# Side-chain swaps in a minibinder for a Nostoc helix-turn-helix protein

The target was an HTH cro/C1-type domain-containing protein from an unclassified Nostoc, possibly a single domain of it: MNAIDSDRKLEIKSLHDFLNKHPMYQRQLALLLGVTTSAVEKWSNGDRRLTQRTINDLNRLHYFLDQNPEIRESYIKTTQCAVC

The starting design was a 93-residue minibinder: SNERKMLIKIIKKARRVLKTSKSPSEVLKIMMEVLMVQKAVLASIEDVDFDEEEEVEEEEDDEGLSIDELLRKLRALQFRLFDKFNALKAAAQ

In silico complex, binder last:
């Protein structure tokens, strides 16, 4: 018995993989990941190494958005409020 | 501070929903509230180390934690809410 199949479900291996499937600004992604925009910027430009924890979180977010198209637009749109 | 109070309040609410809810719509409502709190709090935060391993998920004394620690807890809860929403929808078909 093994759980190797869980590794085959990781479609997202980088920020670029995620943004190709879910185009958005970095500040929007930061909110959806629960981090600062600075963290996303540093991951994107290579100043900070992307950890397995964050890759797992990107996949969890990807699956949520992909499995719930009827909610996706409204959930992402919440990140666009400049003041909120 | 208001930010601390908002974080502690939403963290307790999210934990209760994760433990007891069987309603996808209730889970989604909390997910939206979490996002709104994050927008309010993260706008004033410049640099937090989010690369730490996910740590403790227990109902310890939240009021003893820094803003940074509360944000890390909230991030962890946010992703547990994603998983729970998908699980509840799958169960409901």
């Amino acid at each position: 018995m093994n759980a190797i199949d869980s590794d085959r479900k990781l479609e997202i291996k980088s920020l670029h993989d995620f943004l190709n499937k879910h185009p958005m600004y970095q500040r929007q992604l930061a909110l959806l990941l629960g981090v600062t925009t600075s963290a996303v910027e540093k991951w994107s430009n290579g100043d900070r190494r992307l950890t397995q924890r964050t890759i797992n979180d990107l996949n969890r977010l990807h699956y949520f958005l992909d499995q719930n198209p009827e909610i996706r637009e409204s959930y992402i749109k919440t990140t666009q409020c400049a003041v909120c | 501070s208001n930010e601390r109070k908002m974080l502690i309040k939403i963290i307790k609410k999210a934990r209760r929903v994760l433990k007891t809810s069987k309603s996808p719509s209730e889970v989604l409502k909390i997910m939206m509230e979490v996002l709104m709190v994050q927008k309010a709090v993260l706008a004033s935060i410049e640099d937090v180390d989010f690369d730490e391993e996910e740590e403790v998920e227990e109902e310890e004394d939240d009021e003893g934690l820094s803003i940074d620690e509360l944000l890390r807890k909230l991030r962890a809860l946010q992703f547990r809410l994603f998983d729970k929403f998908n699980a509840l929808k799958a169960a409901a078909q």

The site combined a hydrophobic patch (target residues L31, L32, L33, L61, F64, I71 and Y75), a loop (G34 to T36) and a polar rim that included R53, D57, R60, N68 and E70. The binder covered it with its second and third helices and the acidic loop between them.

Every structure here was computed, and every gain, loss or tie in binding is an estimate rather than a measurement. At each step, a script made one or two swaps in the template, the best design up to that point.

## Step 1: R75→W/F82→L

With R75→W/F82→L, predicted affinity decreased. Both swaps were in the third helix. The binder's R75 had formed a salt bridge with target D57, which neutral tryptophan could not do, although a hydrogen bond to the target's L33 backbone survived. At binder position 82, leucine still met target L61 and F64 but fell short of Y75. Either swap could have been responsible, and neither was kept.

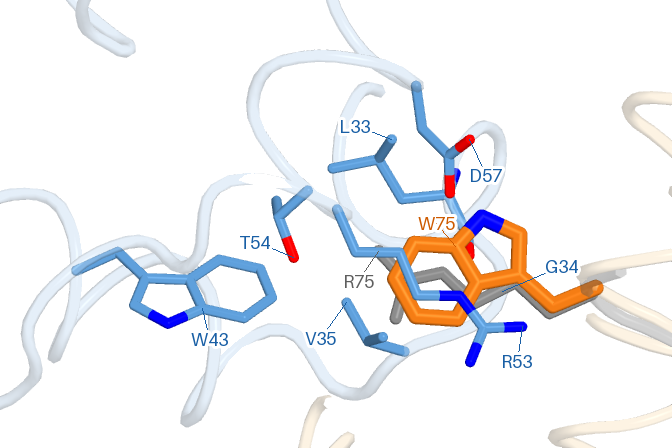
R75→W near target L33, V35 and D57, with the old side chain in gray, the new one in orange and target residues in blue. In every panel, a dashed line is a polar contact in that particular model; the text goes by what most predictions agree on, which may be fewer bonds.

## Step 2: L35→V/K89→A

L35→V/K89→A was predicted to be neutral. In the second helix, the shorter valine lost target L31 and L32 but stayed against Y75, T78 and T79. Near the end of the third helix, alanine gave up lysine's hydrogen bond to target N68 and salt bridge with E70. Those polar links seemed dispensable, perhaps because water competes well for them. The template stayed as it was.

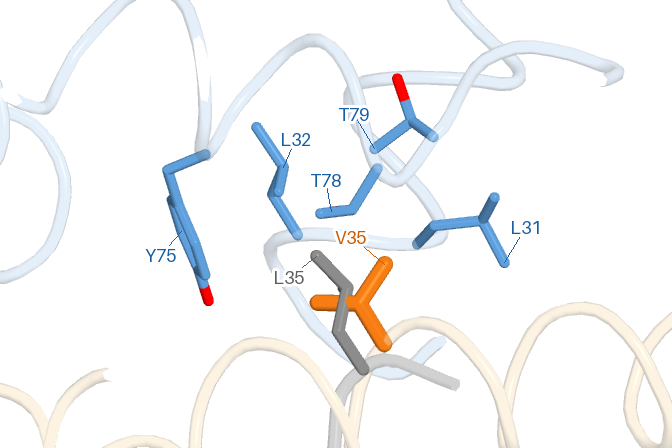
L35→V among target L31, L32, Y75, T78 and T79.

## Step 3: F50→I/K89→R

Computed binding held steady with F50→I/K89→R. In the binder's loop, F50 had rested on target V35 and T36, whereas isoleucine reached only V35. Arginine at binder position 89 kept the hydrogen bond to target N68 but, despite its charge, did not pair with E70. Neither swap was carried forward.

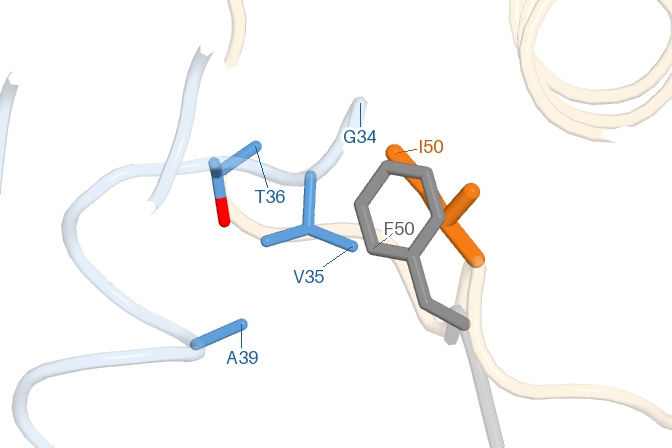
F50→I beside target V35 and T36.

## Step 4: F50→M

On its own, F50→M left predicted affinity about the same. The flexible methionine lay against target T36 and let go of V35. This loop position apparently did not need an aromatic ring, though with nothing gained, F50 remained in the template.

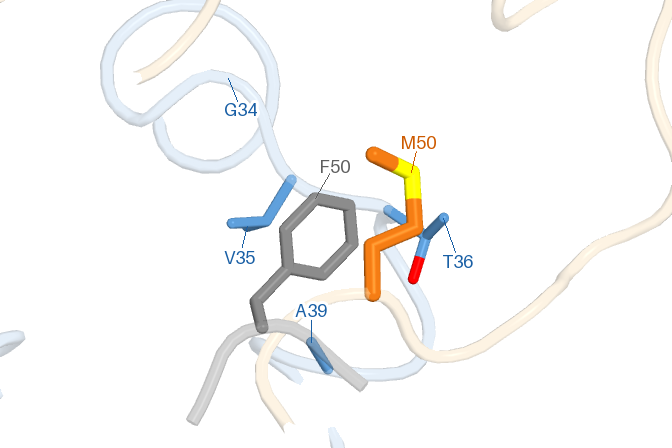
F50→M next to target G34, V35 and T36.

## Step 5: L35→S/F50→M

L35→S/F50→M came out behind in the prediction and was dropped. Serine hydrogen-bonded to target Y75 and touched T79, but lost leucine's contacts with L31, L32 and T78. The methionine this time leaned on target V35. Since F50→M alone had been neutral, serine was the likelier cause. Valine had been tolerated at binder position 35, so keeping a nonpolar side chain probably mattered more than its exact length.

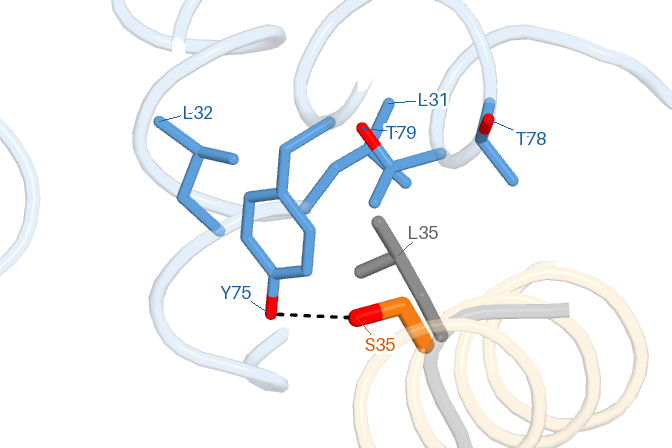
L35→S facing target L31, L32, Y75 and T79.

## Step 6: F50→M/A76→H

The prediction for F50→M/A76→H was a tie. Methionine again settled on target V35. In the third helix, the binder's A76 had only grazed target R53, and the larger histidine did no more, suggesting that the position lay at the fringe of the interface. The template was unchanged.

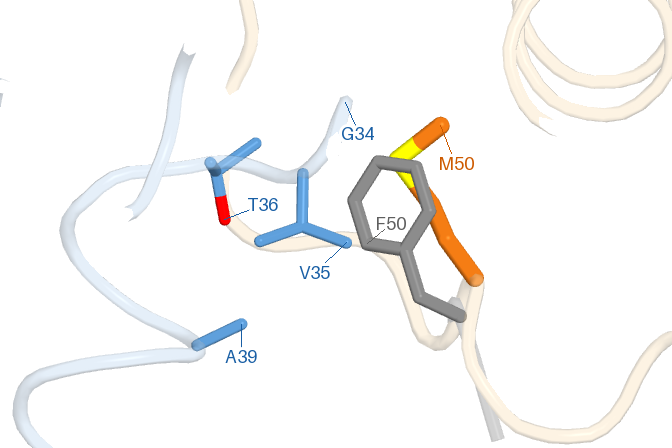
F50→M alongside target V35, T36 and A39.

## Step 7: E52→R/K89→Y

E52→R/K89→Y had little effect on computed binding and was not adopted. The charge reversal in the binder's loop might have repelled target R53, but both old and new side chains made only glancing contact with it. Tyrosine at binder position 89 hydrogen-bonded to target E70, replacing lysine's salt bridge and leaving N68 behind.

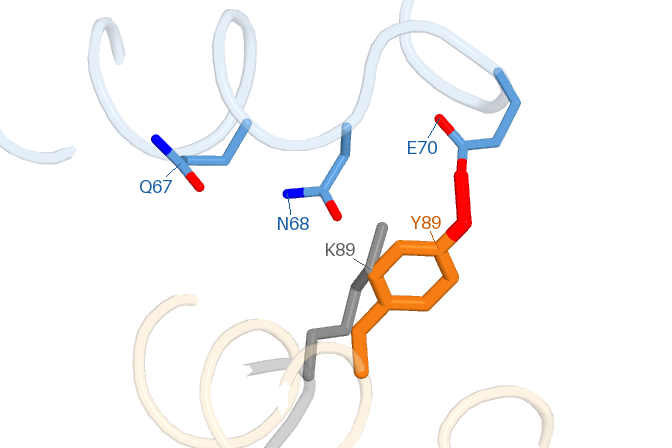
K89→Y near target Q67, N68 and E70.

## Step 8: R75→A

R75→A was predicted to be neutral, so arginine stayed. Alanine merely brushed target L33 and G34, abandoning the backbone hydrogen bond, the packing along the target's loop and the D57 salt bridge. It also removed a positive charge from beside target R53, and that relief may have offset the losses. Losing the salt bridge was therefore unlikely to be the whole explanation for step 1.

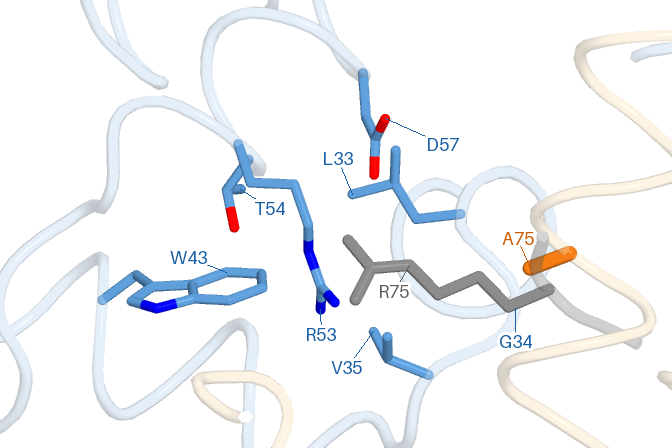
R75→A near target L33, G34, R53 and D57.

## Step 9: K39→E/R80→M

Predicted affinity was essentially unchanged by K39→E/R80→M. In the second helix, glutamate still leaned on target L31 but lacked lysine's ability to donate a hydrogen bond to the T78 backbone. In the third helix, methionine was as marginal a neighbor of target R60 as arginine had been. Neither positive charge appeared essential, and the template stood.

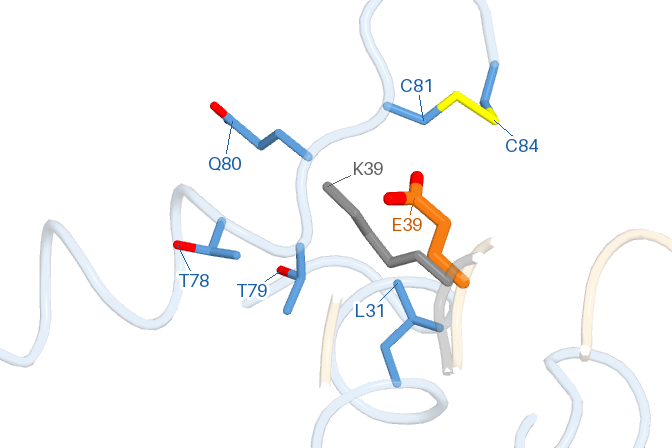
K39→E near target L31 and T78.

## Step 10: F79→Y/N86→F

F79→Y/N86→F came out level in the prediction and was set aside. Both swaps lay along the third helix. Tyrosine kept phenylalanine's contacts with target D57 and R60 but lost L33. At binder position 86, a hydrogen bond to target N68 gave way to packing against Y63 and F64. The swaps may each have been harmless, or their effects may have cancelled.

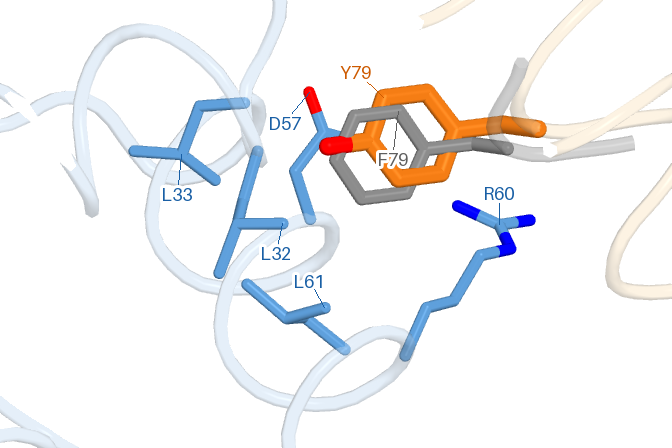
F79→Y among target L33, D57 and R60.

## Step 11: N86→R

Computed binding went up with N86→R, and this design became the template. The arginine's own contacts did not explain the gain: it lost asparagine's hydrogen bond to target N68 and only skimmed Y63. Elsewhere, binder L28 picked up target F64, and binder D83 packed against R60, so a small shift in how the helices sat may have contributed.

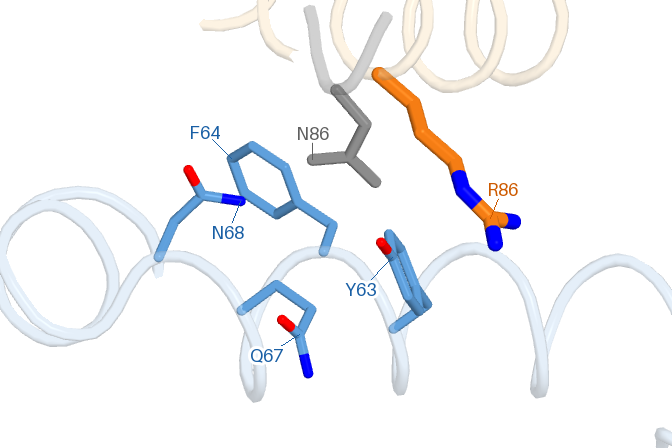
N86→R near target Y63, F64, Q67 and N68.

## Step 12: R86→V

R86→V was predicted to be deleterious. Valine made firmer contact with target Y63 than arginine had, yet the packing of binder L28 on target F64 and of binder D83 on R60 disappeared. A short, β-branched side chain is less at home in a helix and may have changed the fit. The template kept R86.

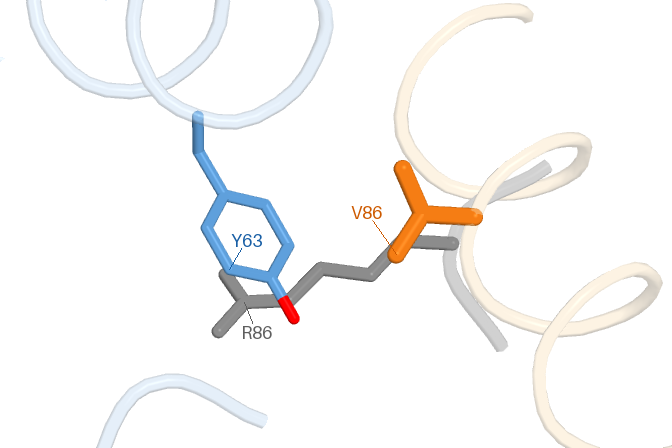
R86→V beside target Y63.

## Step 13: E52→D/R75→W

Predicted affinity decreased sharply with E52→D/R75→W, and the pair was discarded. In this template, binder E52 made a backbone hydrogen bond to target R53; aspartate lost it and barely reached R48. Tryptophan lay against target L33 and D57, without arginine's salt bridge or its hydrogen bonds to L33 and T54.

Both designs containing W75 had fallen behind while alanine had been tolerated, which suggested that a bulky ring fitted poorly here. However, tryptophan was never tested alone.

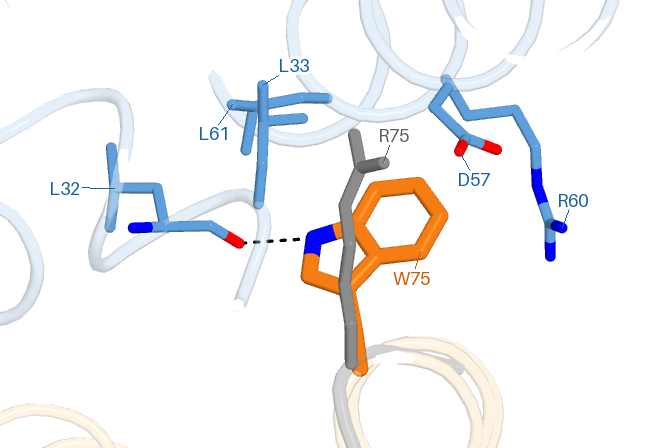
R75→W near target L33, D57 and R60, with the old binder laid onto the new pose.

## Step 14: E54→K/D83→E

E54→K/D83→E made no appreciable difference to computed binding. Binder loop position 54 stayed on the outskirts of target R53 with either charge. In the third helix, glutamate preserved aspartate's packing and salt bridge with target R60, whose long, flexible side chain could presumably accommodate either acid. The template did not change.

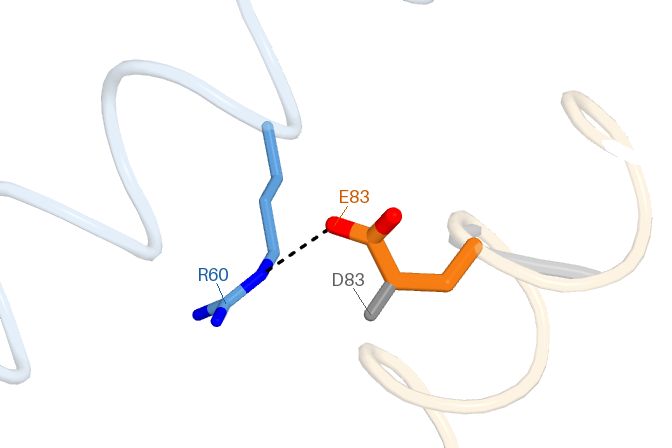
D83→E with target R60.

## Step 15: L28→W

L28→W came out far behind in the prediction and was rejected. In the second helix, leucine had nestled against target F64 and I71. Tryptophan kept I71 and reached Y75 but lost F64, and binder F82 lost its hold on F64 too. The double ring was probably too large for the space and disturbed the neighboring packing.

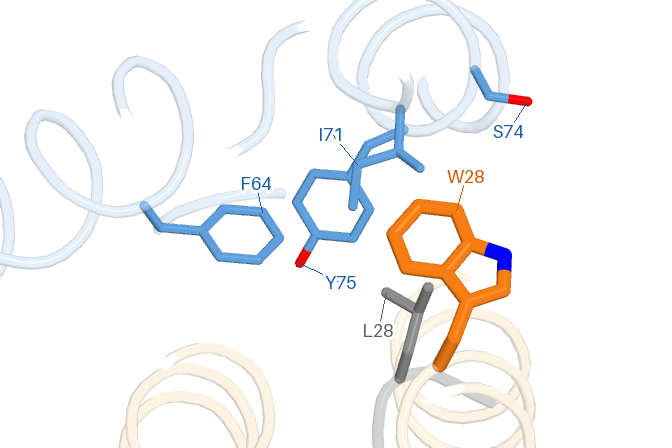
L28→W among target F64, I71, S74 and Y75.

## Step 16: L28→F/F82→Y

With L28→F/F82→Y, predicted affinity increased, and both swaps entered the template. Phenylalanine at binder position 28 touched only target I71. Tyrosine at position 82 lost target Y75 but, unlike in the previous step, the ring there stayed on both L61 and F64. It also added a hydrogen bond to the target's L32 backbone, while binder R86 came to rest on F64.

A hydroxyl that finds a backbone partner can offset the cost of burying it, which offered a plausible explanation. Neither swap was tested alone, so the credit belonged to the pair.

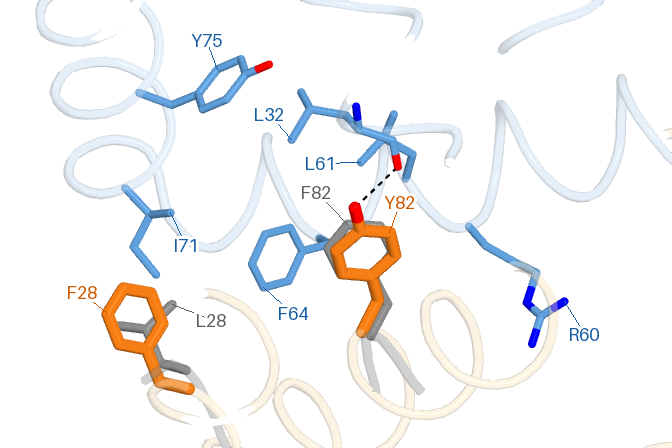
F82→Y and L28→F with target L32, L61, F64, I71 and Y75.

## The final design

The best design overall carried L28→F/F82→Y/N86→R: SNERKMLIKIIKKARRVLKTSKSPSEVFKIMMEVLMVQKAVLASIEDVDFDEEEEVEEEEDDEGLSIDELLRKLRALQFRLYDKFRALKAAAQ

It came out ahead of the starting design in the prediction, and its interface was modelled with confidence. In that model, binder R86 lay along target Y63 and F64 and hydrogen-bonded to Q67.

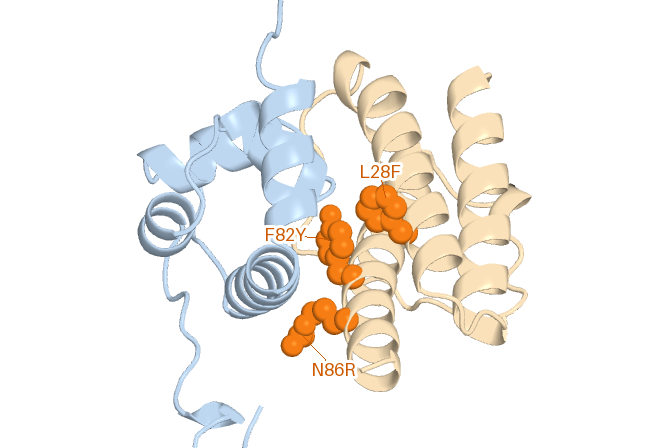
The final complex, with the target in pale blue, the binder in pale orange and side chains that differ from the start as orange spheres.

## What this target wants from a binder

The predictions favored close, uncrowded packing on the target's hydrophobic patch, supplied by binder positions 28, 31, 35, 79, 82 and 85. Position 35 suited a nonpolar side chain such as leucine or valine. Phenylalanine at 28 worked together with tyrosine at 82, which combined ring packing with a backbone hydrogen bond. Binder Q78 also bonded to the target's backbone, though it was never varied.

At the rim, arginine was preferred to asparagine or valine at binder position 86, and either acid at 83 paired with target R60. Position 50 accepted several hydrophobic side chains, while 39, 54, 76, 80 and 89 tolerated the changes tried.

The clearest thing to avoid was tryptophan at binder position 28. Serine at 35 and tryptophan at 75 also looked unfavorable for predicted binding, although both appeared only alongside other swaps.